Side-chain requirements of a minibinder against a U32 family peptidase C-terminal domain-containing protein

The starting design was a 76-residue minibinder that lay with its first and third helices against the U32 family peptidase C-terminal domain-containing protein of Marinimicrobium alkaliphilum. Nothing was tested at the bench: all structures and changes in binding were computed.

Target sequence: QQWVAEPVAEQGGWTEVDAKNGFAVGDRLTLLTPAGNHTFTPTALRDKTGQPIERAPGSGHRVQLQLPEGCEPSMALVVREL

Starting design: SLKRVIRAMVRALMEVAQLALGGVSNKIVVARLRQYKKKFEGLYRRGKAEVGAENHDIKFMADLLRIIQRWINHFQ

Structure prediction before any mutation:
Amino acid sequence: QQWVAEPVAEQGGWTEVDAKNGFAVGDRLTLLTPAGNHTFTPTALRDKTGQPIERAPGSGHRVQLQLPEGCEPSMALVVREL
Amino acid sequence: SLKRVIRAMVRALMEVAQLALGGVSNKIVVARLRQYKKKFEGLYRRGKAEVGAENHDIKFMADLLRIIQRWINHFQ
């Protein structure tokens, strides 16, 4: 697995993440938490201003994605299967 | 390499999550996390001395060490 993002905030049904490596709409991702793992495929991404994007740039960028319903993102990692 | 260490840190967190889901006691989970923290802190310090604090992989390792501590606090 490759670490692609760390959740940092939630707002209005969106989770803001600090991107670590690049990822895109359609990638198979896993939210890794101390309470469990939740695999999901993002259908939408937004930049930090809320504008739609297809791909999160790598390190140093904040992007927004939606997590599976019922997930607790605190202390979590977002990883991508290689 | 530092990228190999980063992958090992992610794998360590995955292992700990599996132990907790499998019903392993919080005391054992915390002990395992503290062992990983000690190991990875050592690798972090050596790596930082070699390539410097501004290296992107060193910053990722620092972020992962912070997350490991948050998990320790969670299970404590």
């Amino acid at each position: 697995q490759q670490w692609v993002a760390e959740p940092v905030a939630e707002q209005g049904g969106w989770t803001e993440v600090d991107a670590k490596n690049g990822f895109a709409v359609g990638d198979r991702l896993t939210l890794l938490t101390p309470a469990g793992n939740h695999t999901f495929t993002p259908t939408a991404l937004r930049d930090k201003t809320g504008q739609p994007i297809e791909r999160a740039p790598g390190s140093g960028h904040r992007v927004q994605l939606q997590l599976p319903e019922g997930c607790e993102p605190s202390m979590a990692l977002v990883v991508r299967e290689l | 390499s530092l990228k190999r260490v980063i992958r090992a840190m992610v794998r360590a967190l995955m292992e700990v999550a599996q132990l907790a889901l499998g019903g392993v006691s919080n005391k054992i989970v915390v002990a395992r996390l503290r062992q990983y923290k000690k190991k990875f802190e050592g690798l972090y310090r050596r790596g930082k001395a070699e390539v410097g604090a501004e290296n992107h992989d060193i910053k990722f390792m620092a972020d992962l060490l912070r997350i490991i501590q948050r998990w320790i606090n969670h299970f404590q």

Helix 3 supplied most of the interface. Its Phe60, Asp63, Leu64 and Ile67 gathered around target Trp3, while its Trp71, His74 and Phe75 met the loop at target Pro34. Salt bridges tied this helix to target Glu6 and Lys20. From helix 1, Leu13 reached target Leu77, and Met14 lay against target Gln1 and Leu32. Each design was made by mutating the best binder so far, the incumbent, and was compared with it.

1. L13E + L21N replaced one leucine resting on target Leu77 and another grazing target Ala35. Predicted affinity fell steeply. Binder Asn21 reached target Gly36, but Glu13 only brushed target Leu32 and Leu77. A carboxylate was probably costly to place beside these nonpolar side chains.

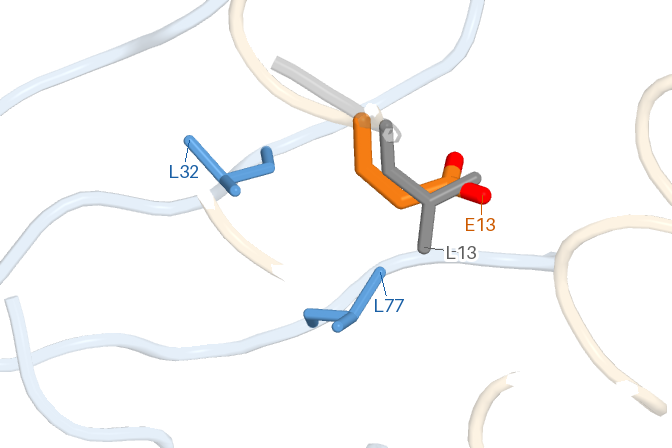
L13E beside target Leu32 and Leu77, with the old side chain gray, the new one orange and target residues blue. These views use one predicted model apiece and draw its polar contacts as dashes; the text goes by what most predictions agree on, which may be fewer bonds.

2. L13R + L21K put positive charges at the same sites, next to target Leu77 and Ala35. The predicted effect was strongly negative. Both new residues kept the old contacts, so lost packing did not explain it. The cost of partly burying a charge at position 13 may have contributed.

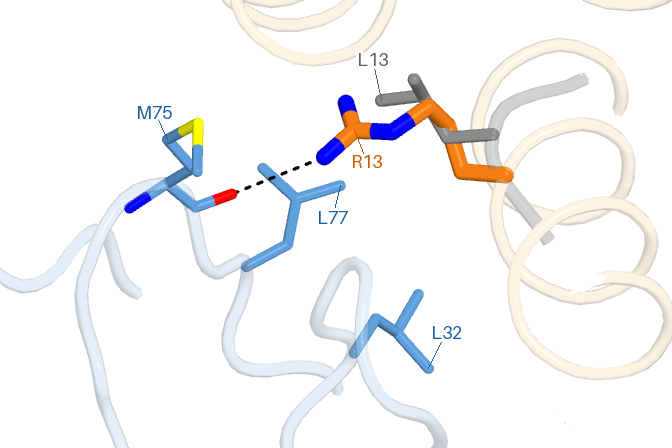
L13R with target Leu32, Met75 and Leu77.

3. R7H + W71H changed an arginine skimming target Gln1 and a tryptophan that covered target Leu32, Thr33 and Pro34 and hydrogen-bonded to the Met75 backbone. A large fall in predicted affinity followed. His71 touched only target Met75 and made no hydrogen bond, suggesting that the smaller ring could not span the site.

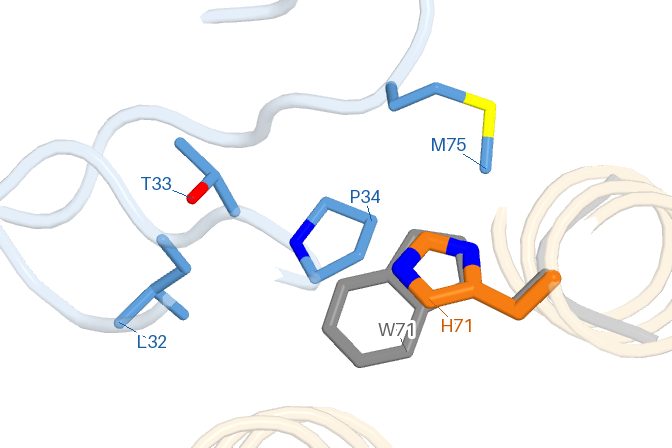
W71H with target Leu32, Thr33, Pro34 and Met75.

4. M14R + A17S altered the methionine on target Gln1 and Leu32 and an alanine just within reach of target Leu32 and Thr33. Predicted affinity rose, and this design became the incumbent. Arg14 stayed on target Leu32, adding a hydrogen bond to Gln1 and a salt bridge to Glu81. Ser17 hydrogen-bonded to target Asn37 and the backbone of Thr33 and Gly36, while binder Val10 settled on target Gln1. Either mutation could have helped by adding polar partners without sacrificing packing.

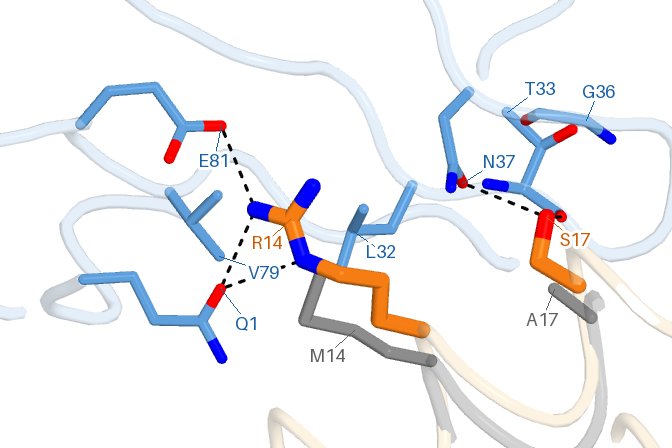
M14R + A17S with target Gln1, Leu32, Thr33, Gly36, Asn37 and Glu81.

5. R14W + A20I exchanged the arginine engaging target Gln1, Leu32 and Glu81, and an alanine at the edge of target Pro34. The predicted effect was negative. Trp14 lay on target Gln1 and Leu32, and Ile20 on target Pro34, but the arginine's hydrogen bond and salt bridge were gone. Nonpolar bulk apparently did not compensate.

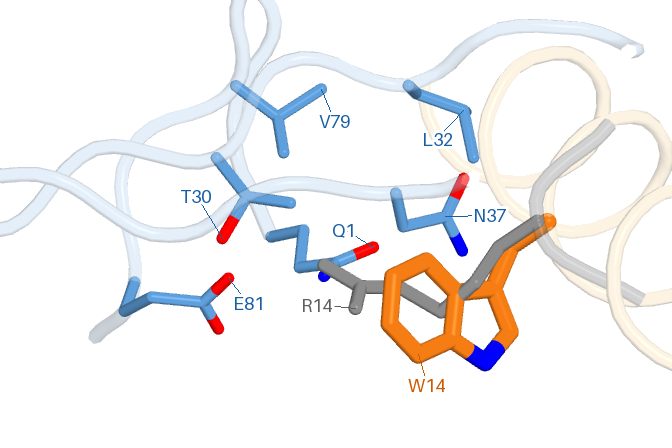
R14W with target Gln1, Leu32 and Glu81.

6. D63A + F75W changed the phenylalanine on target Pro34 and an aspartate that touched target Trp3 and paired with Lys20, close to the like-charged Glu6. Predicted affinity fell. Ala63 and Trp75 retained the packing, but the salt bridge vanished and the binder shifted, drawing its Leu13 off target Leu77. The charge pair may have helped to position the binder.

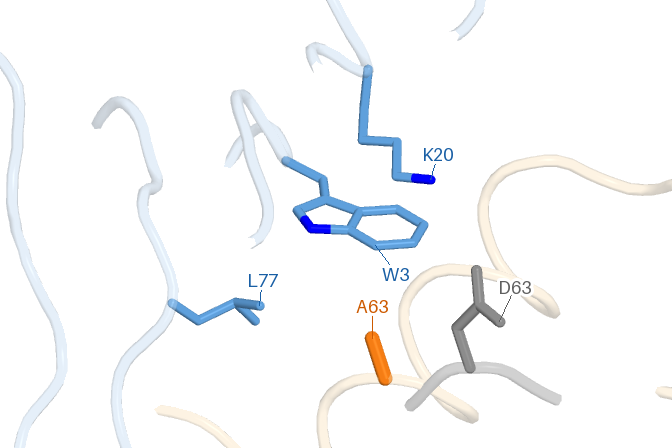
D63A with target Trp3, Lys20 and Leu77.

7. V10K + R11K + L13M affected a valine on target Gln1, an arginine grazing that residue, and the leucine on target Leu77. Predicted affinity dropped sharply. The binder could not be placed reliably on the target, leaving no contacts from which to infer a cause.

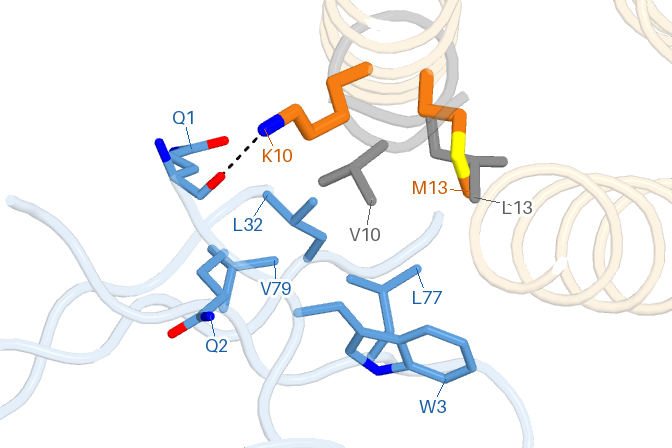
V10K + L13M with target Gln1, Trp3, Leu32 and Leu77.

8. D63L + I67V replaced the partner of target Lys20 and shortened an isoleucine spanning target Trp3, Glu6 and Leu77. The predicted effect was negative and large. Leu63 touched only target Glu6, Val67 found no lasting contact, and binder Leu13 left target Leu77. Losing the salt bridge and central packing together probably loosened the interface.

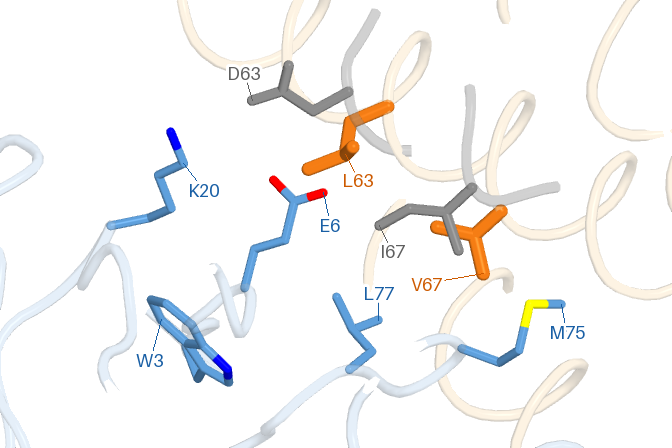
D63L + I67V with target Trp3, Glu6, Lys20 and Leu77.

9. L13I + R14I + D63T changed the leucine on target Leu77 and the residues paired with target Glu81 and Lys20. Predicted affinity fell far below the incumbent's. The isoleucines preserved local packing, and Thr63 met target Glu6, but the binder moved and both salt bridges disappeared. Three β-branched residues, which suit helices relatively poorly, may have added to the cost.

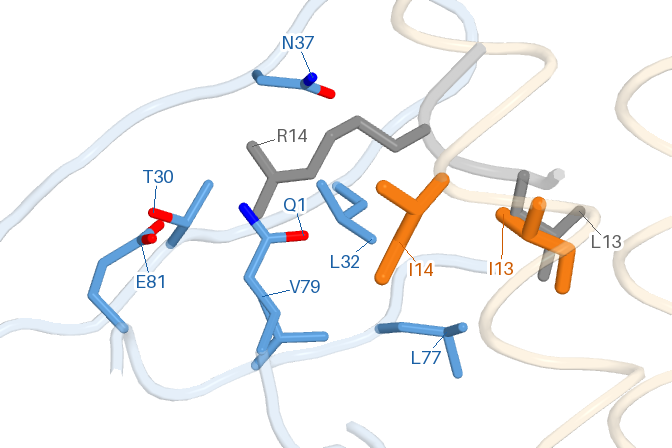
L13I + R14I with target Gln1, Leu32, Leu77 and Glu81.

10. R7K + R11K + R14K substituted lysine for two arginines skimming target Gln1 and a third engaging target Gln1, Leu32 and Glu81. The predicted effect was negative despite the unchanged charge. Lys14 kept only target Leu32, and the other lysines made no stable contact. Arginine's longer reach and multiple hydrogen-bond donors seemed to matter at position 14.

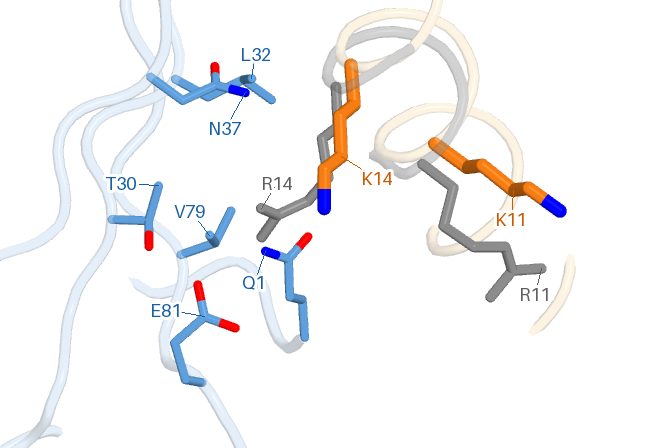
R11K + R14K with target Gln1, Leu32 and Glu81.

11. L13A + L64Q replaced the leucines on target Leu77 and Trp3, respectively. Predicted affinity fell markedly. Ala13 scarcely reached target Leu32 and Leu77, while Gln64 remained on target Trp3. A shorter side chain at one site and a polar one at the other probably both reduced hydrophobic burial.

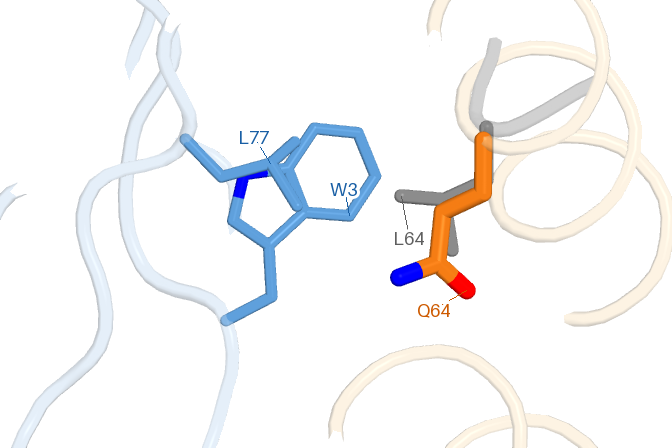
L64Q with target Trp3 and Leu77.

12. A20S + W71Y changed the alanine bordering target Pro34 and the tryptophan spanning target Leu32, Thr33, Pro34 and Met75. Predicted affinity declined. Tyr71 covered target Pro34 and Met75 but lacked the tryptophan's other contacts, including the backbone hydrogen bond, and Ser20 had no steady partner. As with histidine, a single ring seemed an incomplete substitute for indole.

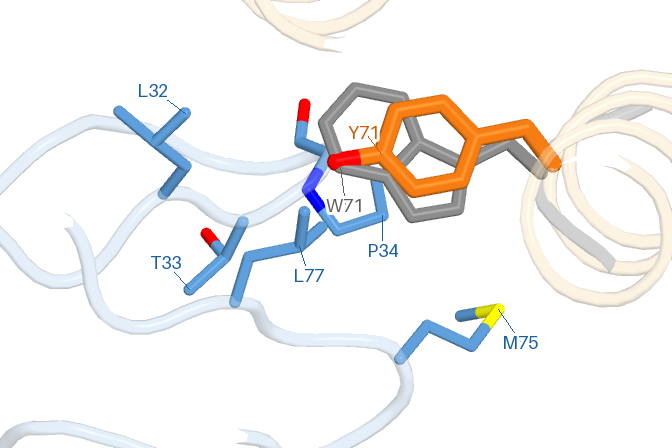
W71Y with target Leu32, Thr33, Pro34 and Met75.

13. R7K + Q18F + H74V altered two residues lightly touching target Gln1 and Asn37, and the histidine on target Pro34 and Met75. The predicted effect was strongly negative. The contacts were essentially unchanged and offered no explanation.

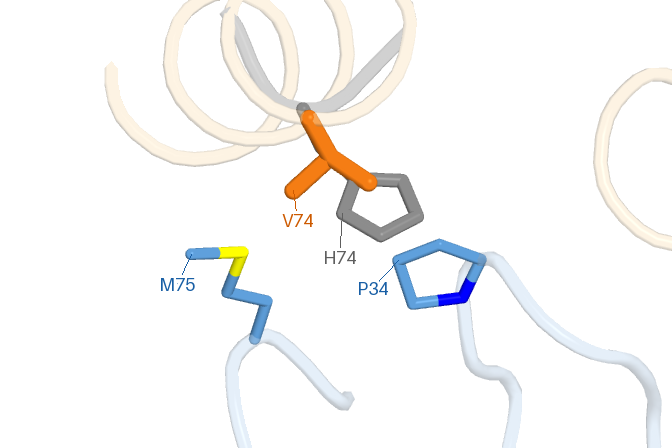
H74V with target Pro34 and Met75.

14. A20H + R70Y + H74I changed the alanine near target Pro34, an arginine on target Met75 that also paired with Glu6, and the histidine on target Pro34 and Met75. Predicted affinity fell heavily. His20 reached target Ala35, and Tyr70 and Ile74 kept their predecessors' packing. However, the salt bridge was lost and binder Ile67 left target Trp3, hinting that helix 3 sat less snugly.

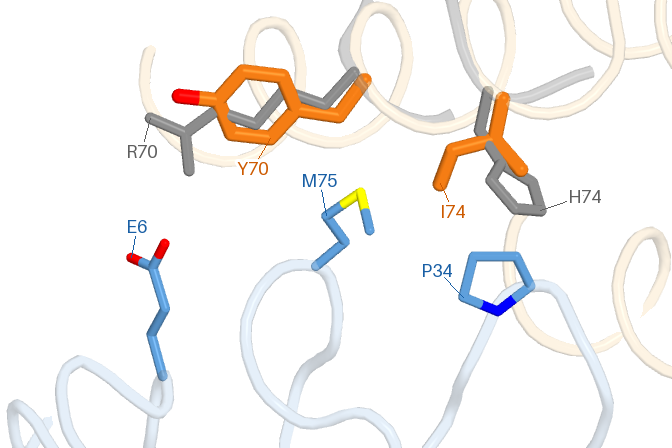
R70Y + H74I with target Glu6, Pro34 and Met75.

15. A20N + L21M + D63E replaced two residues at the fringe of target Pro34 and Ala35 and lengthened the acid paired with target Lys20. Predicted affinity was about level, and the incumbent stayed. Asn20 hydrogen-bonded to the target Pro34 backbone, and Met21 met target Gly36. Glu63 kept target Trp3 and Lys20 but lay near target Asp18 as well as Glu6, so repulsion may have offset any gains.

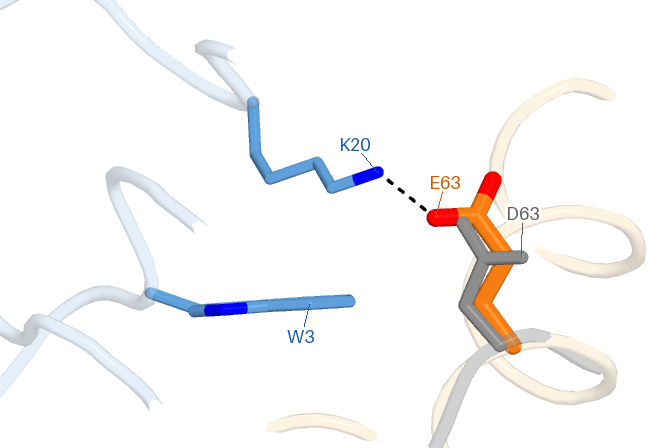
D63E with target Trp3 and Lys20.

16. R7K + D63W changed the arginine grazing target Gln1 and the aspartate contacting target Trp3 and Lys20. A strongly negative effect was predicted. Trp63 hydrogen-bonded to target Glu6 and reached Leu77, but the salt bridge was gone and binder Leu64 parted from target Trp3. The bulky ring probably made its contacts at its neighbours' expense.

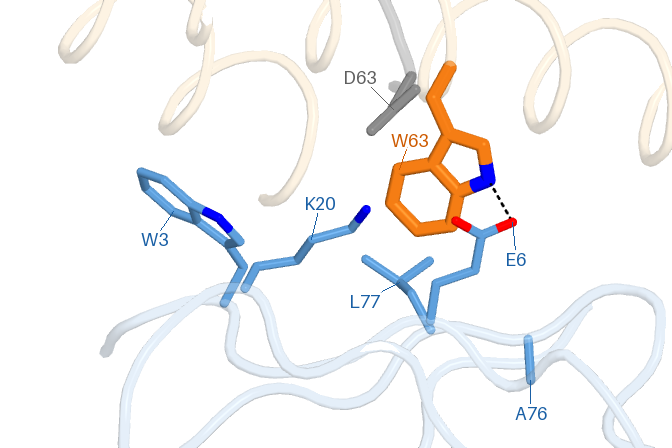
D63W with target Trp3, Glu6, Lys20 and Leu77.

17. V10Y + H74Q replaced the valine on target Gln1 and the histidine on target Pro34 and Met75. Predicted affinity fell steeply. No dependable arrangement of the complex emerged, as in the earlier design containing V10K. Position 10 may have had little room, although neither design isolated it.

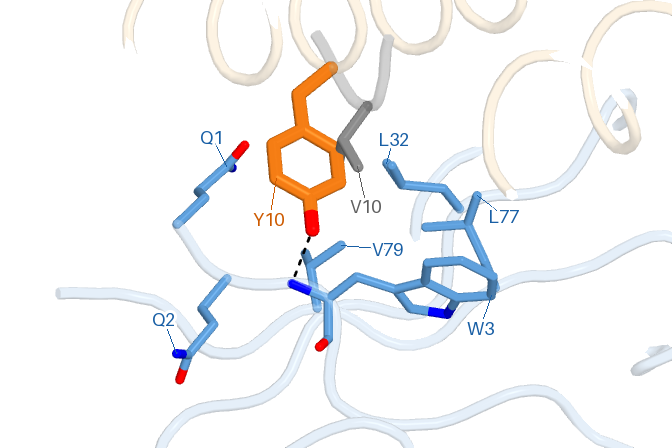
V10Y with target Gln1, Trp3, Leu32 and Val79.

18. R7Q + H74F changed the arginine near target Gln1 and the histidine against target Pro34 and Met75. The predicted effect was roughly neutral, and neither mutation was kept. Phe74 held both contacts, although binder Ile67 lost target Trp3 and binder Arg70 its salt bridge. A flat ring perhaps replaced histidine better than valine, isoleucine or glutamine had.

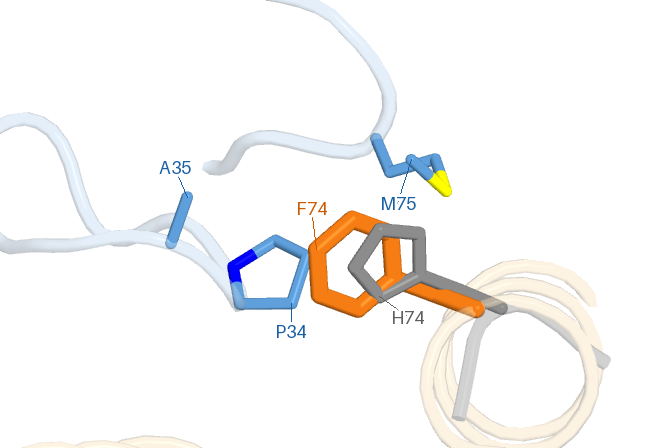
H74F with target Pro34, Ala35 and Met75.

19. L21Q + F60L + F75Y altered the leucine grazing target Ala35, the phenylalanine on target Trp3, Lys20 and Ser59, and the phenylalanine on target Pro34. The predicted effect was positive, making this the incumbent. Gln21 lay against target Gly36, and Leu60 retained target Trp3 and Lys20. Tyr75 stayed on target Pro34 and hydrogen-bonded to its backbone, while binder Arg70 lost its salt bridge. A closer fit around the target loop plausibly helped, but no single mutation could be credited.

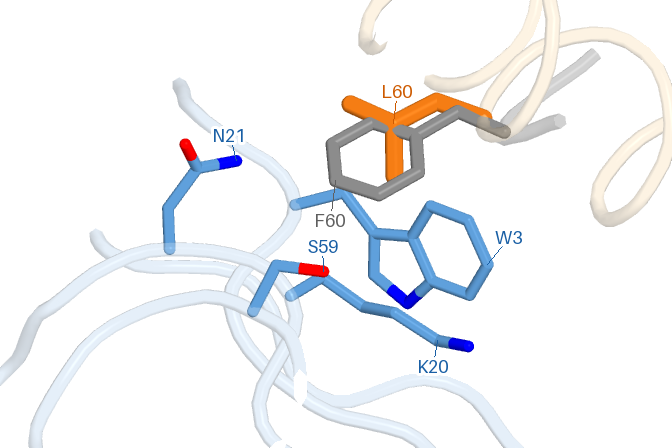
F60L with target Trp3, Lys20, Asn21 and Ser59.

Design 19 was the best overall. It carried M14R + A17S + L21Q + F60L + F75Y, had a confidently modelled interface, and was predicted to bind far better than the starting design.

Final sequence: SLKRVIRAMVRALREVSQLAQGGVSNKIVVARLRQYKKKFEGLYRRGKAEVGAENHDIKLMADLLRIIQRWINHYQ

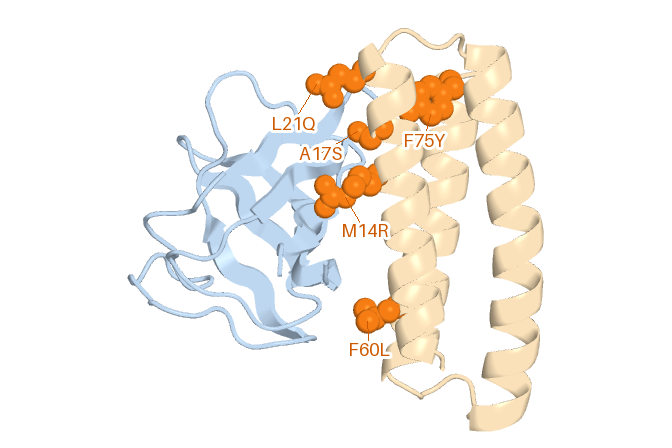
The final complex, with the target pale blue, the binder pale orange and side chains differing from the start shown as orange spheres.

Because mutations always came in groups, preferences at single positions remained inferences. The predictions favored a nonpolar centre, with binder Leu13, Leu64 and Ile67 over target Trp3 and Leu77, and leucine sufficient at position 60. Around it they favored arginine at 14 for target Glu81 and an acid at 63 for target Lys20. Along the target segment from Leu32 to Asn37, they favored tryptophan at 71, a flat ring at 74, and hydroxyls at 17 and 75 able to bond to the backbone. They disfavored charge or truncation at 13, large residues at 10, smaller rings at 71, and trading the salt bridge at 14 or 63 for hydrophobic bulk.